# A nanobody against a Bacteroidota BsuPI domain protein

Target sequence: MLLFSSYTVTAQRGYTEFETEDNMMVMYRWQRATFFKKDSDAVLNLRVTNQNETAVNWTYIVGFYEKGILVYQSEKNQLCFKPGQTRRGGLAGLRFSLEGMKQEDTEKEGFAWDFVTFDVEEVDSCN

Starting nanobody (VHH): QVQLVESGGGLVQAGGSLRLSCAASESIFSTHNMGWFRQAPGPEREFVATIIADDDKPYYRNSVKGRFTISRDNAKNTVYLQMNNMKPEDTAVYYCAAIKPSPNSPGNEYDYWGQGTQVTVSS

Co-folded model of the target and the binder:
């Protein structure tokens, strides 16, 4: 039942759908680095699901943009996903921040984030 | 048809300093956000530093923050990258780039790129 899929429930738990490309569903959420401090840095948290029937290596670079020019670029990262696997969190390399950027800055006109690199490669297994 | 001209590259020892310059036409300089990117051996150009034209606000790659300074000279229509305490990992071809402001979306393609200037940091 598409109306009751785990993806639909997950999307409503504080994450927003960013895109699905090459059957990699990307959800995101902005949070403060220290949630009880209003002036702590904003953190982009990704939650990524491999919707392919195969294992994949996903290679990615995240960028933040101000008025169209790149102002932050993550390191190049690679993660292996089993079929149907969801990965998230800092240990997986799915949290990003720019020192001094606050959550209100992410809500202003002129700010955007996107992938600088988004490559999906089928592999036999993650093990 | 080169609209941005980099200069100031060269060989420097670790811990040394170098200043790059990017000369632009007045029309580009006054209307575009500008920045420095670099490419070491490998496929990707990486962000180094950018400066927003309307308020001169600078942004830096984490690994260069505190060592590199981007600035603008309006009289010369030139953007500078002052690189201090240089490290071998700073070795790359450095490119100047310019893009018109876009209020609600990332720039997908920069309007202008320079030809690049080699920077080599020996240990």
């Amino acid at each position: 039942m598409l109306l009751f899929s785990s993806y639909t429930v997950t999307a409503q738990r504080g994450y927003t759908e960013f895109e699905t490309e090459d059957n990699m569903m990307v959800m995101y959420r902005w949070q403060r680095a220290t949630f009880f401090k209003k002036d702590s840095d904003a953190v982009l948290n990704l939650r990524v699901t491999n919707q392919n029937e195969t294992a994949v290596n996903w290679t990615y670079i995240v960028g933040f943009y101000e008025k169209g020019i790149l102002v932050y670029q993550s390191e190049k990262n690679q993660l292996c996903f089993k079929p149907g696997q969801t990965r998230r969190g800092g240990l997986a390399g799915l949290r990003f921040s720019l020192e001094g950027m606050k959550q209100e800055d992410t809500e202003k006109e002129g700010f955007a984030w996107d992938f600088v690199t988004f490559d999906v490669e089928e592999v036999d297994s993650c093990n | 048809q080169v609209q941005l001209v980099e200069s100031g590259g060269g060989l420097v020892q670790a811990g040394g300093s170098l200043r790059l310059s990017c000369a632009a036409s007045e029309s580009i300089f006054s209307t575009h956000n500008m920045g420095w990117f670099r490419q070491a051996p490998g496929p990707e150009r990486e962000f180094v530093a950018t400066i927003i034209a309307d308020d001169d606000k600078p942004y830096y790659r984490n690994s260069v923050k505190g060592r590199f300074t981007i600035s603008r000279d309006n009289a010369k229509n030139t953007v500078y990258l002052q690189m201090n305490n240089m490290k071998p990992e700073d070795t790359a071809v450095y490119y100047c780039a310019a893009i018109k402001p876009s209020p609600n979306s990332p720039g997908n393609e920069y309007d202008y790129w320079g030809q690049g200037t080699q920077v080599t940091v020996s240990s």

The target is an intracellular proteinase inhibitor BsuPI domain-containing protein from Bacteroidota, or possibly one domain of it. Every structure and binding effect here is inferred by computation, not measured. Numbering is sequential along each chain and follows no antibody scheme.

The site centres on target residues 65 to 73, where a turn at Lys67 and Gly68 leads into a hydrophobic strand through Ile69, Leu70 and Val71. The binder covers this stretch with all three CDR loops and framework residues Phe37 and Phe47. Binder Arg61 and Lys65 form salt bridges with target Glu75 and Glu99, respectively. Each candidate derives from the best design so far, called the parent.

## The hydrophobic strand and its surroundings

With valine in place of Thr50 and tryptophan in place of Lys100, the binder is predicted to be far inferior to the parent. In CDR2, Thr50 rests on target Ile69 and hydrogen-bonds to the backbone of target Leu70, while CDR3's Lys100 only grazes target Lys67. Valine keeps threonine's shape but lacks its hydroxyl, a plausible cost, though the bulky tryptophan may contribute. Neither change is kept.

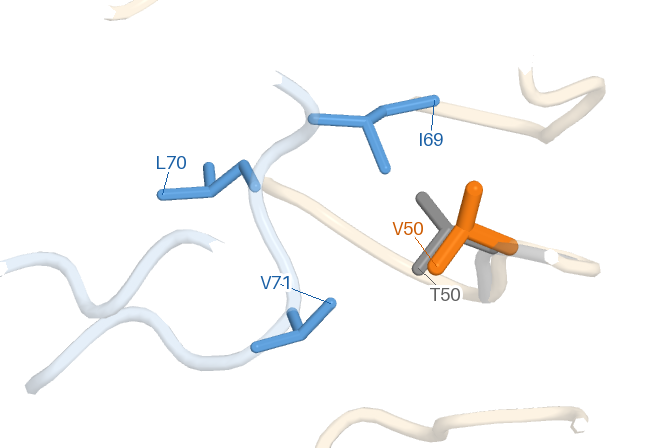
Valine in place of binder Thr50 beside target Ile69, Leu70 and Val71, with the old side chain gray, the new one orange and target residues blue. Dashes in these pictures mark polar contacts in a single prediction; the text counts only contacts that most of the models share.

The next candidate has arginine in place of both Tyr59 and Pro106, asparagine in place of Ser102 and aspartate in place of Asn104. The computed effect on binding is strongly detrimental. Binder Tyr59 lies against target Glu66, Val71 and Leu98, and binder Pro106 against target Tyr65 and Asp114. Long, charged arginines may replace these rings poorly, but no reliable complex emerges to show it.

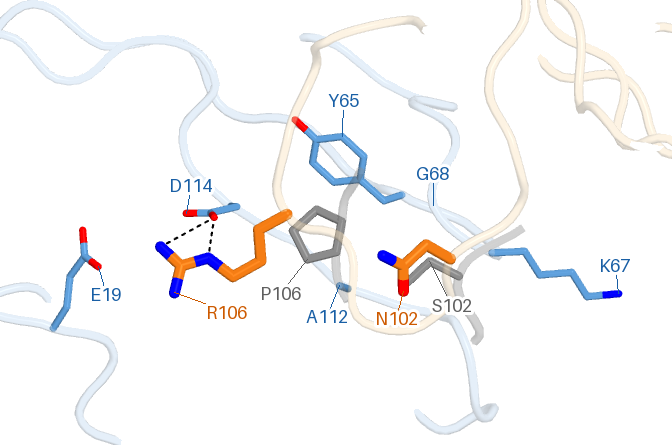
Arginine in place of binder Pro106 and asparagine in place of Ser102, near target Tyr65, Lys67, Gly68 and Asp114.

With only phenylalanine in place of Tyr59, one would expect binding about as tight as the parent's. This CDR2 ring loses target Glu66 but still covers target Val71 and Leu98, suggesting that the hydroxyl is dispensable. Elsewhere, binder Glu44 gains a hydrogen bond to target Thr117. The parent stays.

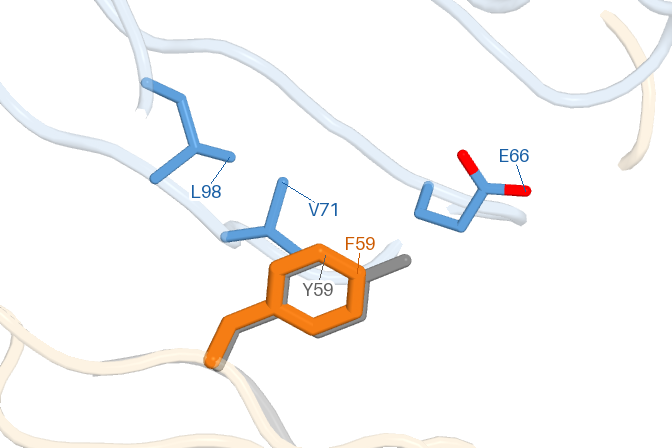
Phenylalanine in place of binder Tyr59, with target Glu66, Val71 and Leu98.

Carrying leucine in place of Asn104 and tryptophan in place of Tyr110, both in CDR3, the candidate is modelled as a much poorer binder. Asn104 has no steady contact, whereas Tyr110 leans on target Ile69 and hydrogen-bonds to the backbone of target Leu70. The tryptophan is the likelier cause, since its larger ring cannot present the same hydroxyl.

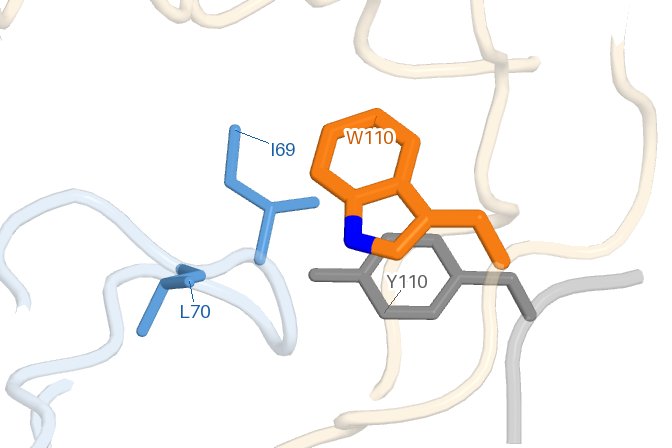
Tryptophan in place of binder Tyr110, with target Ile69 and Leu70.

Proline in place of Ala53, serine in place of Lys100, asparagine in place of Ser102 and glycine in place of Pro106 together have a severely detrimental effect on predicted binding. The first two positions have little or no contact. Binder Ser102 bonds backbone to backbone with target Lys67 and Gly68, and glycine removes the ring lying on target Tyr65. Adding one proline and removing another may reshape CDR2 and CDR3, though no single change can be blamed.

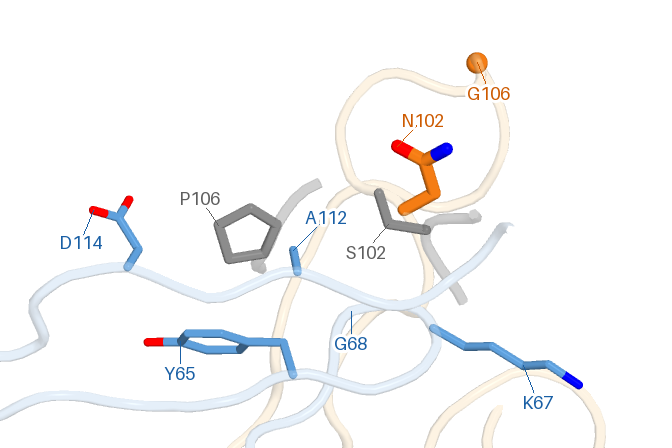
Asparagine in place of binder Ser102 and glycine in place of Pro106, near target Tyr65, Lys67, Gly68 and Asp114.

A candidate with just leucine in place of Thr50 is expected to bind far more weakly. Like valine, leucine cannot hydrogen-bond through its side chain to the backbone of target Leu70. Although the neighbouring target residues are hydrophobic, this position appears to need a small polar group.

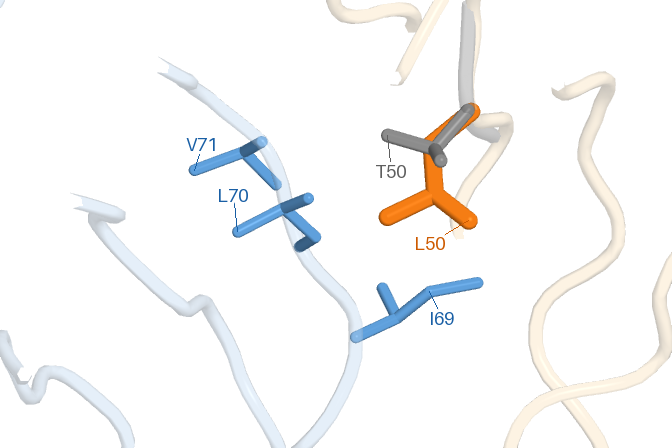
Leucine in place of binder Thr50, with target Ile69, Leu70 and Val71.

## Around the target's Lys67 turn

With tyrosine in place of Asp54, the binder is predicted to be greatly inferior. The CDR2 aspartate forms a salt bridge with target Lys67, which a neutral ring cannot do. Lost charge or added bulk could be responsible; the candidate's placement is too uncertain to say which.

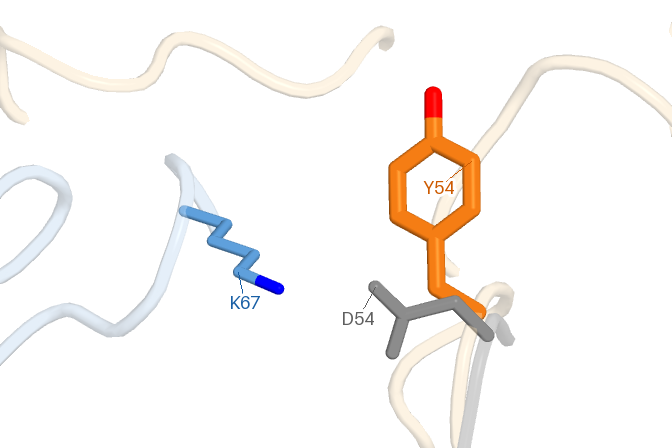
Tyrosine in place of binder Asp54, beside target Lys67.

The effect of asparagine in place of Pro103 on computed binding is favorable. The CDR3 proline touches target Glu109 and shares a backbone hydrogen bond with target Gly110. Asparagine keeps both contacts and also settles against that glycine, while binder Glu44 gains a hydrogen bond to target Thr117. A more flexible, polar residue may fit this acidic target loop better. This candidate becomes the parent.

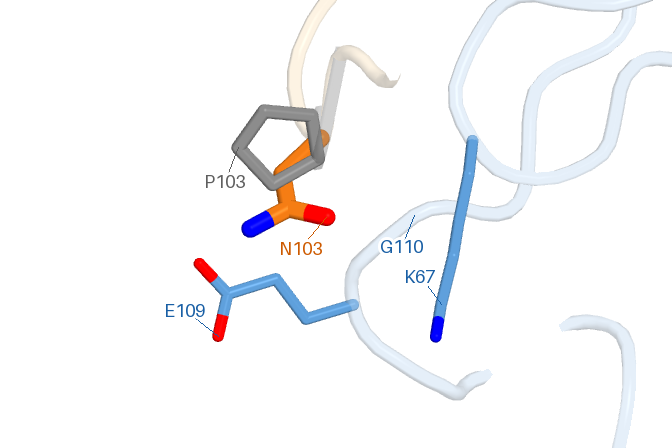
Asparagine in place of binder Pro103, with target Lys67, Glu109 and Gly110.

Given lysine in place of Asp54 and valine in place of Tyr110, one would expect much weaker binding than the new parent's. The lysine sets a positive charge near target Lys67, and valine gives up the hydrogen bond to target Leu70. Either could account for the loss.

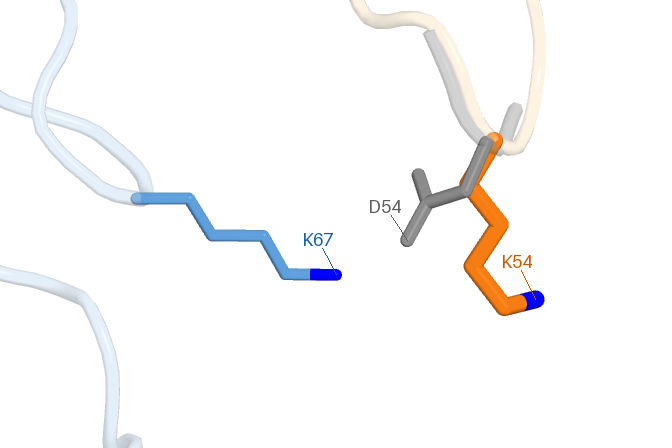
Lysine in place of binder Asp54, beside target Lys67.

With leucine in place of Ile52, glutamine in place of Ser102, tyrosine in place of Gly107 and isoleucine in place of Tyr110, the prediction is a far worse binder. In the parent, Ile52 meets target Glu66, and Ser102 and Gly107 make backbone bonds to the target's turn. A ring at 107 may crowd that close approach, and position 110 again loses its hydroxyl.

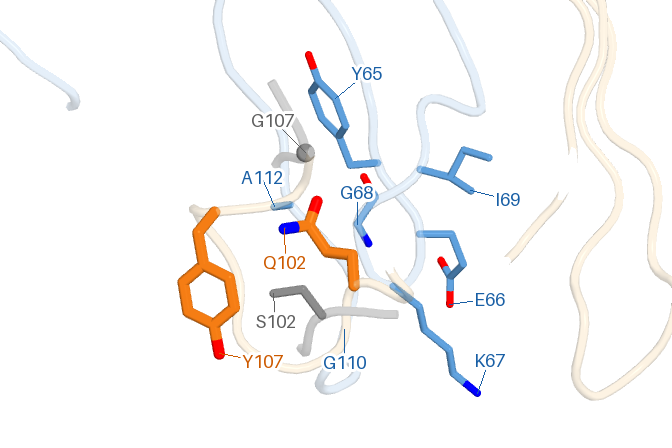
Glutamine in place of binder Ser102 and tyrosine in place of Gly107, near target Tyr65, Lys67 and Gly68.

Asparagine in place of Ser102 and glycine in place of Pro106 have a favorable effect on modelled binding. Binder Asn102 retains the backbone bonds to target Lys67 and Gly68, but Gly106 only brushes target Tyr65. Binder Asn103 and Gly107 also lose their backbone bonds to target Gly110 and Gly68, so the contacts do not explain the gain. Both changes appeared earlier in a far poorer candidate, which suggests that context matters. The pair is carried forward.

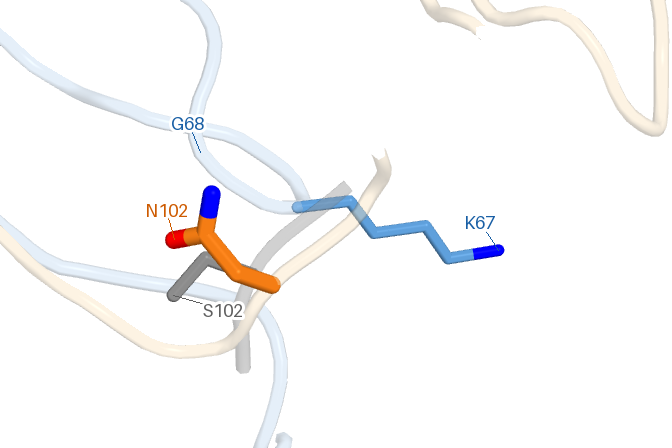
Asparagine in place of binder Ser102, with target Lys67 and Gly68.

## The CDR3 tip and the flanking loops

A candidate with tryptophan in place of Asp54, methionine in place of Asn104, aspartate in place of Gly106 and glutamate in place of Gly107 is expected to bind much more weakly. The three CDR3 positions only skim the surface around target Tyr65 in the parent. New acids there might repel target Asp114, while tryptophan removes the salt bridge to target Lys67.

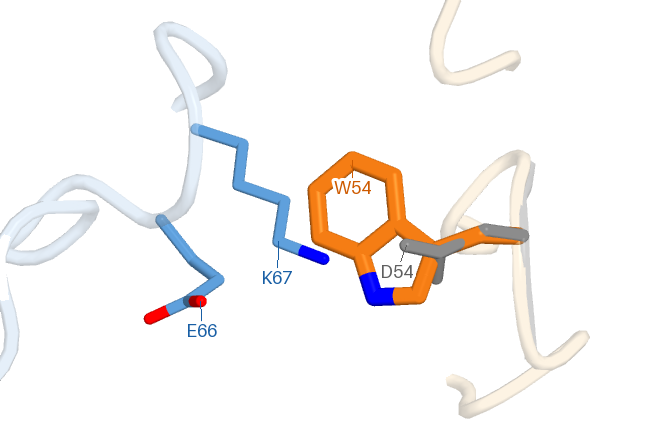
Tryptophan in place of binder Asp54, with target Glu66 and Lys67.

With lysine in place of Ser105, the binder is predicted to be roughly equivalent. The CDR3 serine sits against target Asp114, whereas lysine makes only glancing contact with target Phe18, Ala112 and Asp114. Despite the opposite charges, no salt bridge appears. The parent is retained.

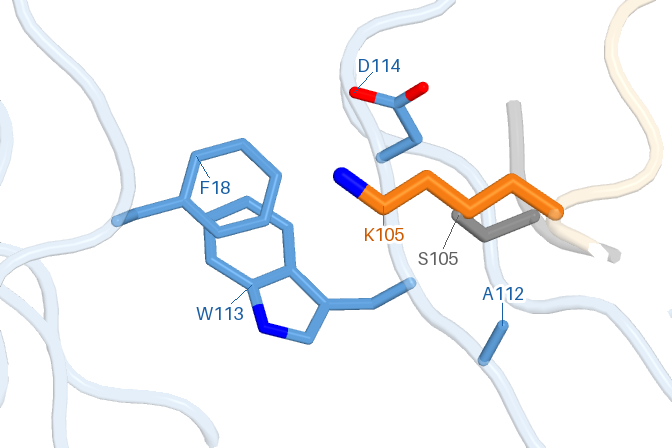
Lysine in place of binder Ser105, with target Phe18, Ala112, Trp113 and Asp114.

The computed effect of histidine in place of Ile52 and tyrosine in place of Pro101 is highly detrimental. Binder Ile52 rests against target Glu66, while binder Pro101 hardly reaches target Lys67. Histidine may pack less well, or the proline may be holding CDR3 in shape; no dependable complex separates these readings.

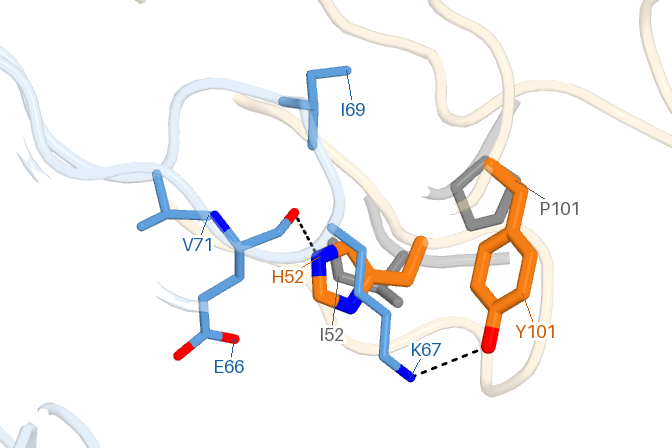
Histidine in place of binder Ile52 and tyrosine in place of Pro101, near target Glu66, Lys67, Ile69 and Val71.

Phenylalanine in place of Tyr59, tried on this parent, is expected to leave binding about as tight. Either ring contacts target Val71 and Leu98, again implying that the hydroxyl adds little. The change is not adopted here.

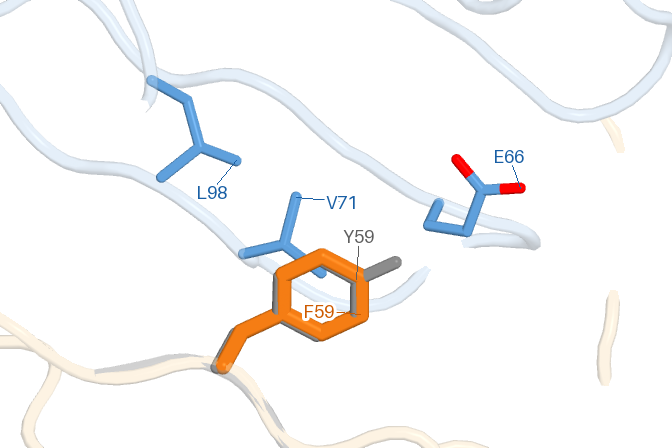
Phenylalanine in place of binder Tyr59, beside target Glu66, Val71 and Leu98.

With arginine in place of Asn33, the candidate is modelled as a far inferior binder. This CDR1 asparagine hydrogen-bonds to the backbone of target Lys67 and lies against target Ile69. Arginine can also donate hydrogen bonds, but is probably too long for the space a short amide fills.

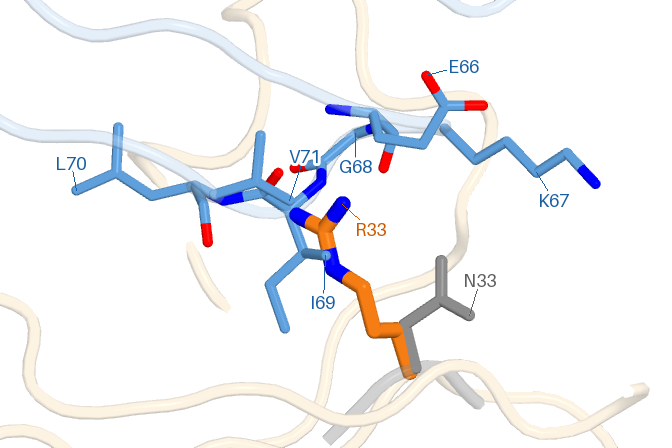
Arginine in place of binder Asn33, with target Glu66 through Val71.

Serine in place of Phe29, lysine in place of both Pro58 and Ser105, and phenylalanine in place of Tyr59 jointly have a favorable effect on predicted binding. Binder positions 29 (CDR1) and 58 (CDR2) make no lasting contact before or after. Phe59 stays on target Val71 and Leu98, Lys105 grazes target Ala112 and Trp113, and binder Asp54 loses its salt bridge. These contacts leave the gain unexplained. Since the changes at 59 and 105 are each neutral alone, an indirect effect from 29 or 58, or from the combination, is plausible. All four pass into the parent.

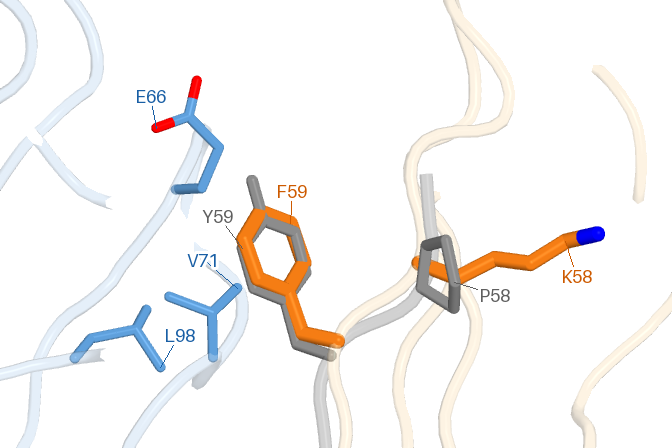
Phenylalanine in place of binder Tyr59 and lysine in place of Pro58, with target Glu66, Val71 and Leu98.

With tyrosine in place of both Thr50 and Ile99, valine in place of Phe59 and isoleucine in place of Tyr110, one would expect far weaker binding. The parent's Thr50, Ile99 and Tyr110 all touch target Ile69, where two new rings may not fit. The hydrogen bonds to target Leu70 are probably disrupted too, and valine offers less surface to target Val71 and Leu98. The parent stands.

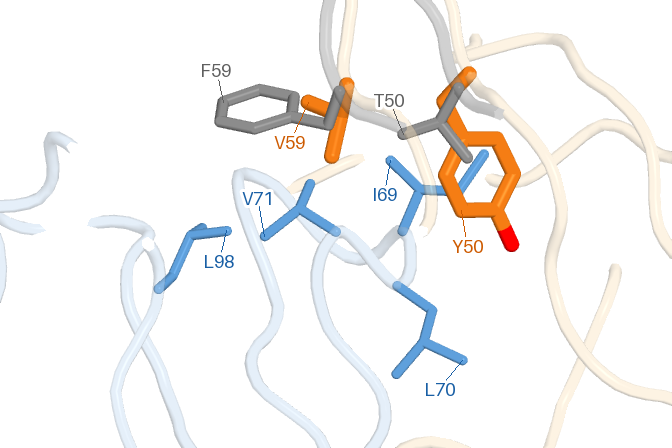
Tyrosine in place of binder Thr50 and valine in place of Phe59, with target Ile69, Leu70, Val71 and Leu98.

## The whole interface

The best design carries Ser29, Lys58, Phe59, Asn102, Asn103, Lys105 and Gly106. It is predicted to bind far better than the starting nanobody, with a confidently modelled interface.

Final sequence: QVQLVESGGGLVQAGGSLRLSCAASESISSTHNMGWFRQAPGPEREFVATIIADDDKKFYRNSVKGRFTISRDNAKNTVYLQMNNMKPEDTAVYYCAAIKPNNNKGGNEYDYWGQGTQVTVSS

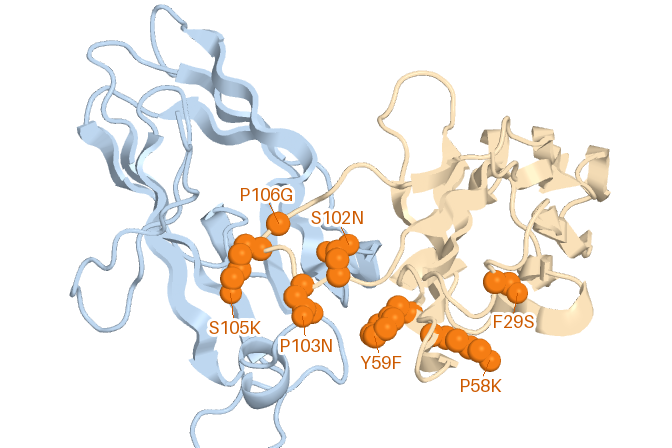
The final complex, with the target pale blue, the binder pale orange and side chains that differ from the start as orange spheres.

The predictions favor a binder that covers the target's hydrophobic strand while hydrogen-bonding to its backbone. Binder Phe37, Phe47, Ile99 and either tyrosine or phenylalanine at 59 provide the cover. The short amide of binder Asn33 bonds to target Lys67, and the hydroxyls of binder Thr50 and Tyr110 to target Leu70. Single changes support the roles of 33 and 50, while the evidence for 110 comes only from combinations. Around this core, binder Glu44, Arg61 and Lys65 pair with target Lys76, Glu75 and Glu99, though no candidate varies these framework residues.

In CDR3, the predictions favor asparagine at 103, which in the final complex hydrogen-bonds to target Glu109 and the backbone of target Gly110, along with Asn102 and Gly106 as a pair. They also favor keeping binder Asp54, even though its salt bridge does not persist. They argue against hydrophobic replacements at 50, a long charged side chain at 33, a bulky ring at 54 and, less certainly, large residues at 107 or the loss of Tyr110.